Side chain substitutions in a minibinder against acetyl-CoA carboxylase

The target is acetyl-CoA carboxylase from Bacillota, and the sequence here may be just one domain of it. The site is a set of strands bordered by a helix and several loops, and the binder is a helical miniprotein of 80 residues. Every structure and outcome below is a model's prediction, with no lab measurement behind it.

Target sequence: MNKDLEIIEGRIELLFKRVPGTQYRINVVNDRFDHTYNFFFQSQPQHQRIKSVPLHTYQEYDLSKLERLIEKLKTYTALNIEYTGFAGQKWPNSGKSIQNKVRNDEN

Starting binder: GLEYLLELVNPEARLDIIEDAVEFVKVFLGGKINPEAVFHIIFMLVSPYLRKNHPEDHDDDDIRELAQVVLDEFMEYINQ

Predicted structure:
């Protein structure tokens, strides 16, 4: 967990240039094929597509461990965190529904 | 099958993936091309496009073949 967080935070620092007019977010993808949680740094300059640079592959395929990692990440960054591939799932500790995003289309 | 995956992750999407992989290589790898590292990055970038996680008849080997196709296209892209 600490090594995973250090990698994510360090890569955010290198990528997050705070360009005015650019929207920034973190996307966490549930990779059901590899059984990993993949973290991406997303940036979208005005009138451009979303660019998505990999941050880290979290190898612990356990939603409770992911929840704790995310809680710690939120103490480091104020970037919005979006979730892809978590439809119908809830965070085990908080019980809140995971707000699932569909990649680049309606729904 | 691979043909289905190539329709799903169409040429425009594959170009987007390639551009994002180039950015990763530039920022974190100093512009140095290690095919194994780039393959892993491409594999990560493909997964969001597979939101229909159960296309009929495809398996992990087909997804890896898709990633290899994108890697080949990446190599062409950077050599131009």
């Amino acid at each position: 967990m600490n090594k995973d967080l250090e990698i994510i935070e360090g890569r955010i620092e290198l990528l997050f240039k705070r360009v005015p007019g650019t929207q920034y977010r973190i996307n966490v993808v549930n990779d059901r094929f590899d059984h990993t949680y993949n973290f991406f740094f997303q940036s979208q300059p005005q009138h451009q597509r979303i660019k998505s640079v990999p941050l880290h592959t979290y190898q612990e395929y356990d939603l409770s461990k992911l929840e704790r990692l995310i809680e710690k990440l939120k103490t480091y960054t104020a970037l919005n965190i979006e979730y892809t591939g978590f439809a119908g799932q809830k965070w085990p500790n908080s019980g809140k529904s995971i707000q699932n995003k569909v990649r680049n289309d309606e729904n | 099958g691979l043909e289905y995956l190539l329709e799903l992750v169409n040429p425009e999407a594959r170009l987007d993936i390639i551009e994002d992989a180039v950015e990763f290589v530039k920022v974190f790898l100093g512009g140095k091309i290690n095919p194994e590292a780039v393959f892993h990055i491409i594999f990560m970038l493909v997964s969001p496009y597979l939101r229909k996680n159960h296309p009929e008849d495809h398996d992990d080997d087909d997804i890896r073949e898709l990633a290899q196709v994108v890697l080949d296209e990446f190599m062409e892209y950077i050599n131009q």

Each trial modifies the reference, meaning the best design so far, and is compared with it. Substitutions are always in the binder.

The first trial is Leu50Trp, in helix 3, where the leucine rests against target Phe33. In this variant, the predicted interaction is greatly weakened. The binder can no longer be placed reliably, perhaps because the much larger indole does not fit beside that target loop.

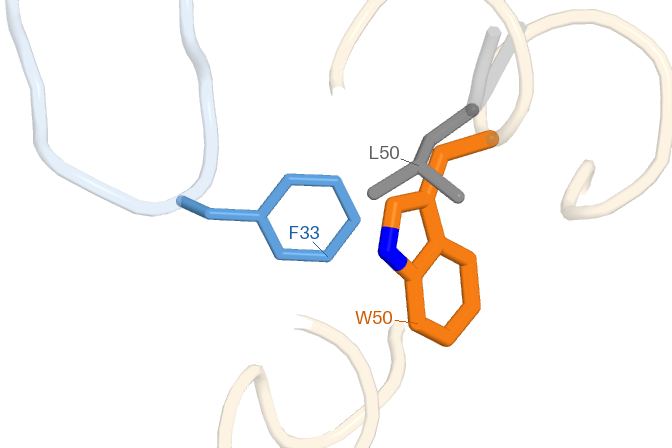
Leu50Trp near target Phe33, with the old side chain in gray, the new one in orange and target residues in blue. In every panel, a dashed line is a polar contact in that particular model; a bond that most other predictions lack is treated as absent in the text.

Next come Phe28Ile and Pro48Ala together. Phe28, in helix 2, touches target Arg11, Leu14 and Leu15, while Pro48, in helix 3, meets target Val29 and Phe40. With this pair, modelled binding comes out far weaker than for the reference. No convincing complex forms, and either substitution could be responsible.

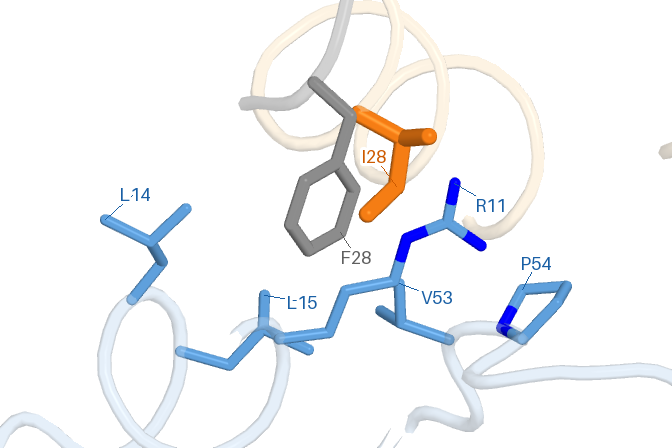
Phe28Ile overlaid on the earlier pose, near target Arg11, Leu14 and Leu15.

Binder Phe24, in helix 2, lies against target Arg11, Val53 and Pro54. If Phe24Leu is applied, binding is expected to drop sharply. The model finds no dependable placement. Leucine is still hydrophobic, so the missing ingredient may be the reach and flat face of the ring.

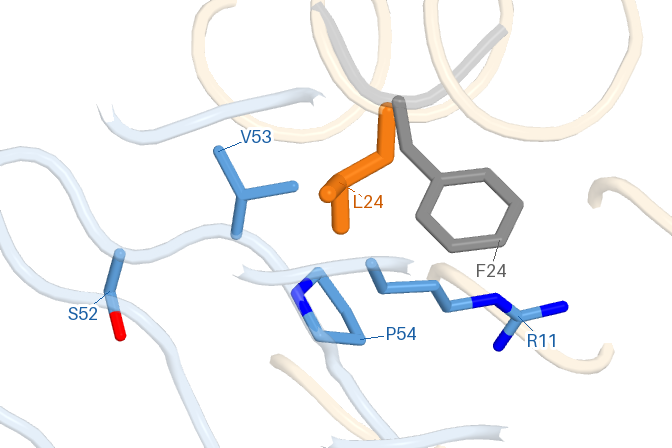
Phe24Leu overlaid on the earlier pose, near target Arg11, Val53 and Pro54.

Phe28Ile is now paired with Ile41Ala, changing both the ring that faces the target helix and a helix 3 residue touching target Pro54. In this variant, the predicted interaction is greatly strengthened, and the design becomes the reference. Ile28 keeps target Arg11 and Leu15, while Ala41 only grazes target Pro54. Binder Val27 gains target Leu14, binder His58 gains target Phe33, and binder Phe24 loses target Arg11. Two smaller side chains may let the helices settle better, though neither can be credited alone. The earlier pair may have suffered from losing Pro48 or from keeping Ile41.

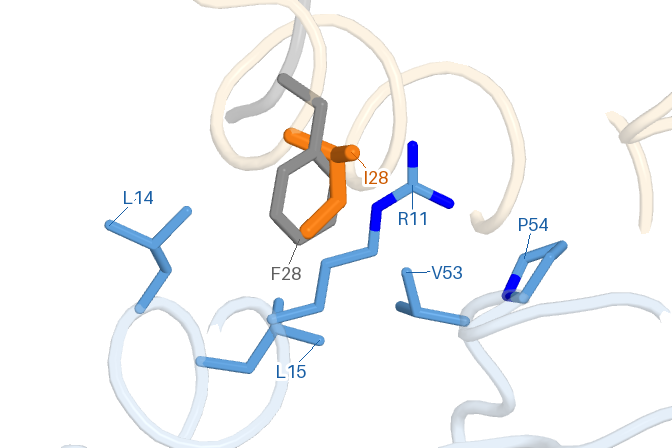
Phe28Ile beside target Arg11, Leu14 and Leu15.

Binder Asp20, in helix 2, forms a salt bridge with target Arg49, touches target Lys51 and Ser52, and hydrogen bonds to that serine's backbone. With Asp20Asn, computed binding comes out far weaker, and the binder's position becomes uncertain. Asparagine is nearly the same size, which points to the lost negative charge.

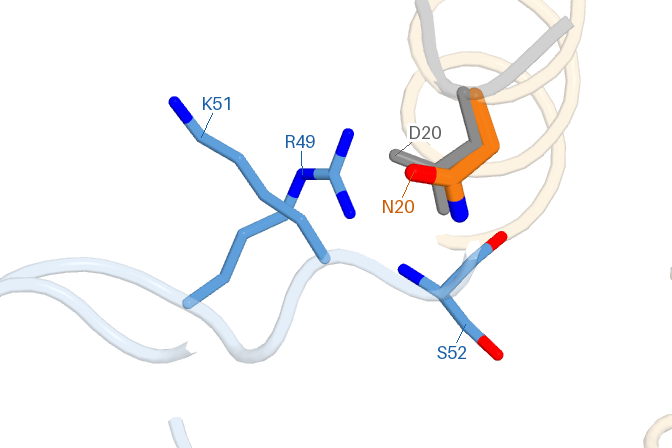
Asp20Asn overlaid on the earlier pose, near target Arg49, Lys51 and Ser52.

One turn along, Glu23 leans on target Val53. If Glu23Trp is applied, predicted binding goes down. Tryptophan touches the same valine and gains no partner for its extra bulk, but the contacts alone do not explain the loss.

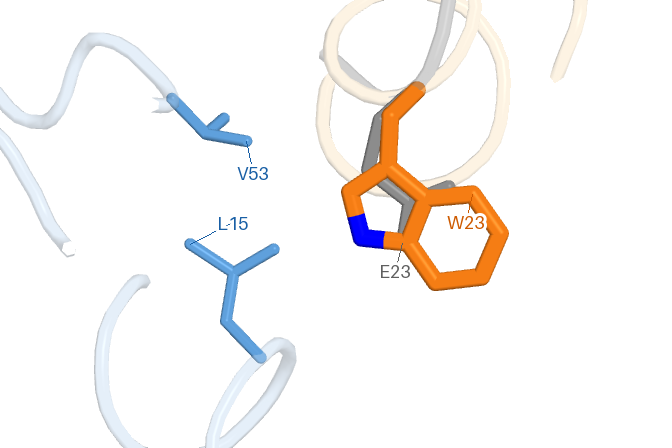
Glu23Trp beside target Leu15 and Val53.

Ser47Val replaces a helix 3 serine that hydrogen bonds to target Asp31. In this variant, the modelled interaction is much weakened. Valine contacts target Phe33, but the hydrogen bond is gone. A nonpolar group is probably a poor neighbor for a carboxylate that previously had a hydroxyl partner.

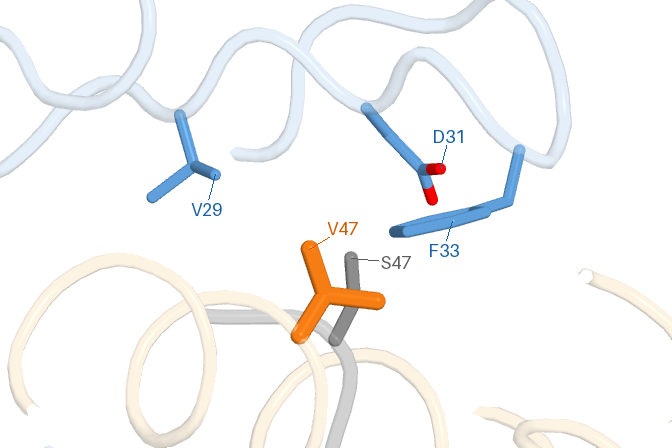
Ser47Val among target Val29, Asp31 and Phe33.

Binder Ile28 sits against target Arg11 and Leu15. With Ile28Gln, predicted binding comes out far weaker than for the reference. No trustworthy bound arrangement emerges, likely because a polar amide is a poor match for the leucines on the target helix.

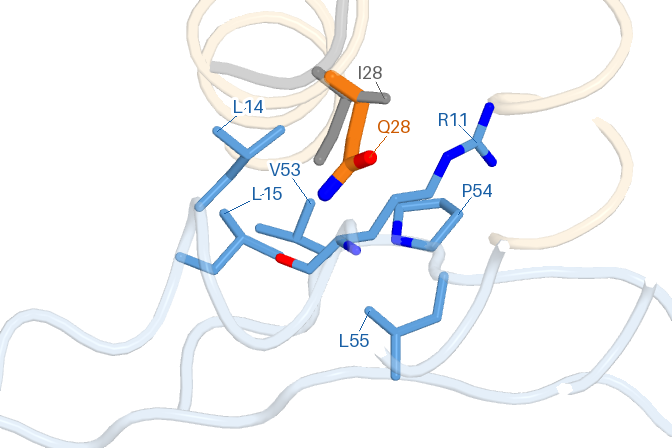
Ile28Gln overlaid on the earlier pose, near target Arg11, Leu14 and Leu15.

Binder Asp60, in helix 4, just brushes target Phe33. If Asp60Pro is applied, binding is expected to rise, and the substitution is carried forward. Pro60 has no lasting target contact, but binder Pro55 now reaches target Phe33. The effect may be indirect, with proline restricting the backbone near the start of the helix and positioning the preceding loop.

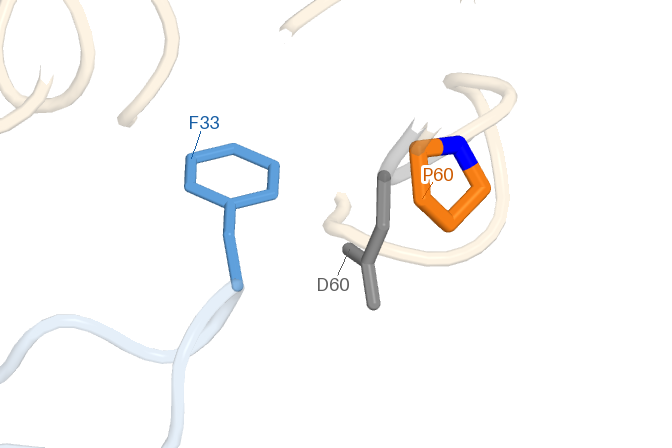
Asp60Pro with target Phe33.

Tyr49His swaps the ring of a helix 3 residue touching target Arg103. In this variant, the predicted interaction is preserved, and the reference keeps tyrosine. Histidine makes no consistent contact with the target, suggesting that the tyrosine's contact with the arginine contributes little.

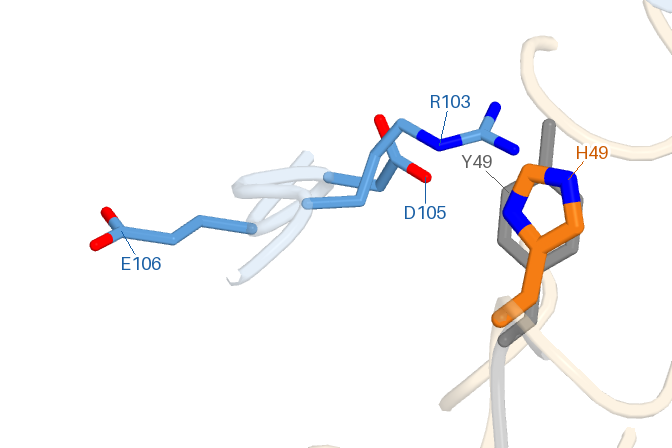
Tyr49His near target Arg103, Asp105 and Glu106.

Binder Phe24 now rests on target Val53 and Pro54. With Phe24Tyr, modelled binding comes out about equal, so the reference stands. Tyrosine keeps both contacts, consistent with a position that needs an aromatic ring and tolerates an added hydroxyl.

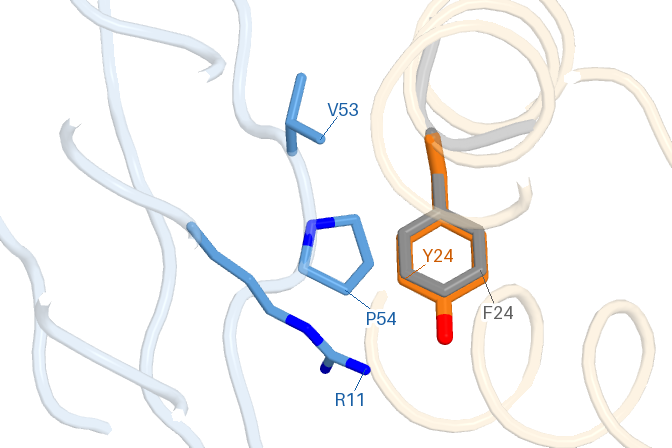
Phe24Tyr beside target Arg11, Val53 and Pro54.

Binder Arg51, in helix 3, touches target Thr84 in the reference. If Arg51Val is applied, predicted binding goes up, making this the new reference. Valine contacts target Phe33 and Gly85 as well as Thr84. Binder Ile28 gains target Leu14, and binder Ala41 eases off target Pro54. Binder Ser47 leaves target Phe33 and shifts its hydrogen bond from target Asp31 to Asn38, while resting against the aspartate. A compact hydrophobic side chain plausibly fits between these target loops better than a long charged one.

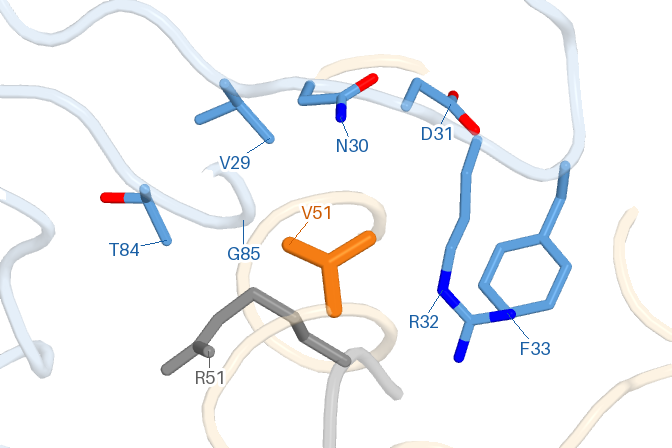
Arg51Val among target Phe33, Thr84, Gly85 and neighboring residues.

Asn34Asp and Ser47Thr combine a change at a loop position with no regular target contact and one at the serine beside target Asp31 and Asn38. In this variant, the computed interaction is essentially unchanged, and neither is kept. Binder Asp34 stays out of contact, and Thr47 retains both interactions. Binder Pro48 gains target Phe40, and binder Arg64 forms a salt bridge with the target's own Asp34. Threonine is shaped like the valine tried here earlier, so the hydroxyl looks like the important feature, although the backgrounds differ.

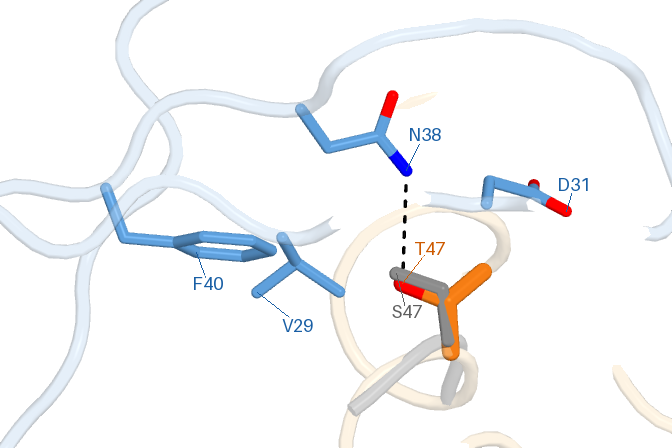
Ser47Thr among target Val29, Asp31, Asn38 and Phe40.

Binder Asp16, in helix 2, engages target Arg49 through packing, a backbone hydrogen bond and a salt bridge. With Asp16Glu, predicted binding comes out level with the reference, which stays. Only the salt bridge is lost, perhaps at little cost because binder Glu19 and Asp20 also pair with that arginine.

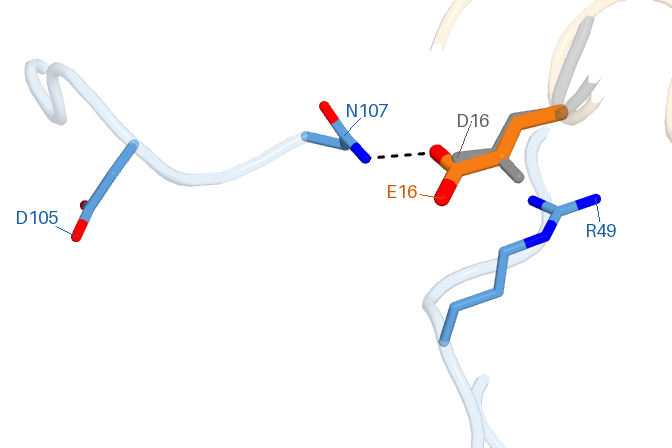
Asp16Glu near target Arg49, Asp105 and Asn107.

Binder Ala41 and the loop residue Asp57 make only glancing contact with target Pro54 and Phe33, respectively. If Ala41Thr and Asp57Glu are applied, binding is expected to fall. Yet Thr41 settles against target Pro54, and Glu57 forms a salt bridge with target Arg32. Binder Pro48 gains target Phe40, and binder Val51 trades target Gly85 for Val29. These contacts do not account for the decline. Renewed bulk at position 41 is one possibility, but it is not tested alone.

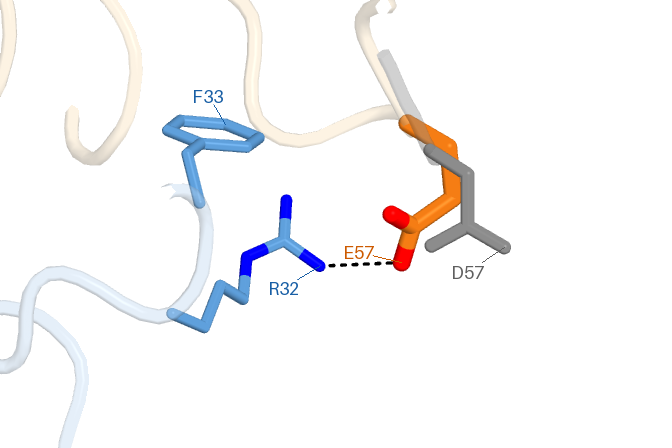
Asp57Glu beside target Arg32 and Phe33.

Ile28Glu puts a charge where isoleucine touches target Arg11, Leu14 and Leu15. In this variant, the modelled interaction is severely weakened. Glutamate stays against the arginine and forms a salt bridge, but loses both leucines. As with glutamine, the likely cost is hydrophobic contact, which the ion pair apparently cannot repay.

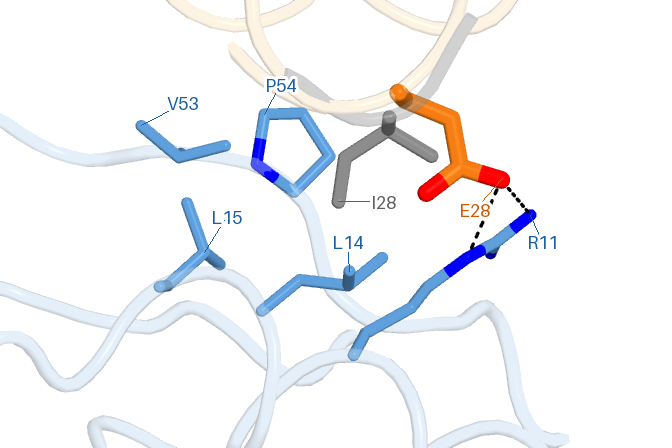
Ile28Glu beside target Arg11, Leu14 and Leu15.

Glu23Gly removes the side chain touching target Val53, and His58Asn changes a loop residue touching target Phe33. With both, predicted binding comes out about the same, and neither is adopted. Gly23 loses its contact, Asn58 keeps its own, and several others shift, including binder Leu45 reaching target Ser52 and binder Ile28 leaving target Leu14. The side chain at position 23 seems dispensable, unless the two changes offset each other.

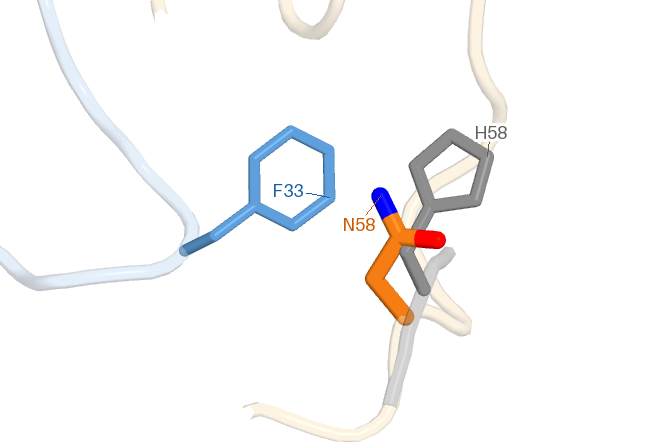
His58Asn beside target Phe33.

Phe24Glu exchanges the ring resting on target Val53 and Pro54 for a carboxylate. If it is applied, computed binding goes down steeply. The model no longer settles on a bound position, probably because the ring is gone and a charge faces nonpolar side chains.

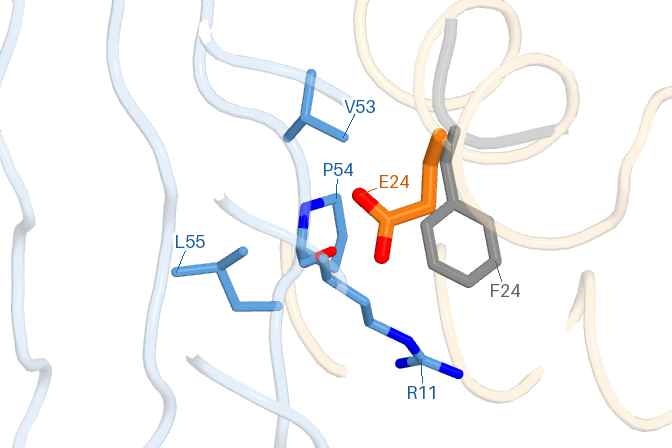
Phe24Glu overlaid on the earlier pose, near target Arg11, Val53 and Pro54.

The best design overall carries Phe28Ile, Ile41Ala, Arg51Val and Asp60Pro, and is predicted to bind far better than the start.

Final binder: GLEYLLELVNPEARLDIIEDAVEFVKVILGGKINPEAVFHAIFMLVSPYLVKNHPEDHDPDDIRELAQVVLDEFMEYINQ

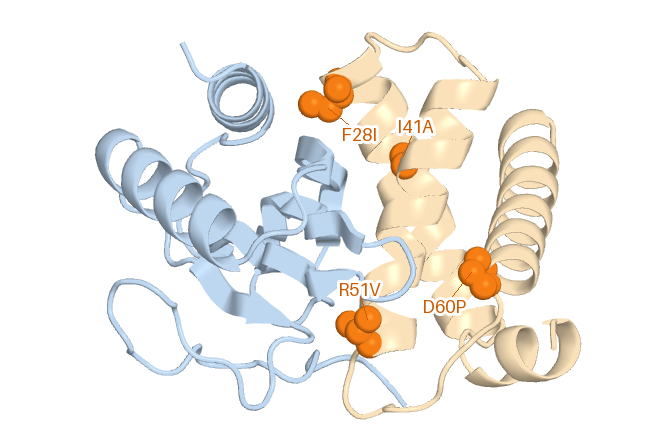
The final complex, with the target pale blue, the binder pale orange and side chains that differ from the start as orange spheres.

On binder helix 2, the predictions favor an aspartate at 20 facing target Arg49, an aromatic ring at 24 over target Val53 and Pro54, and a hydrophobic residue such as isoleucine at 28 against target Leu14 and Leu15. On helix 3, they favor a small hydroxyl side chain at 47 near target Asp31 and Asn38, with leucine at 50 and valine at 51 around target Phe33. Alanine at 41 and proline at 48 are supported only by paired substitutions, and binder Met44 and Leu45 cover target Phe40 and Pro54 but are never varied. Proline at 60 appears to help indirectly, while binder positions 16 and 49 tolerate the conservative changes tried.

The predictions argue against neutralizing binder Asp20, removing the ring at 24 or the hydroxyl at 47, placing polar or charged groups at 28, and putting tryptophan at 23 or 50.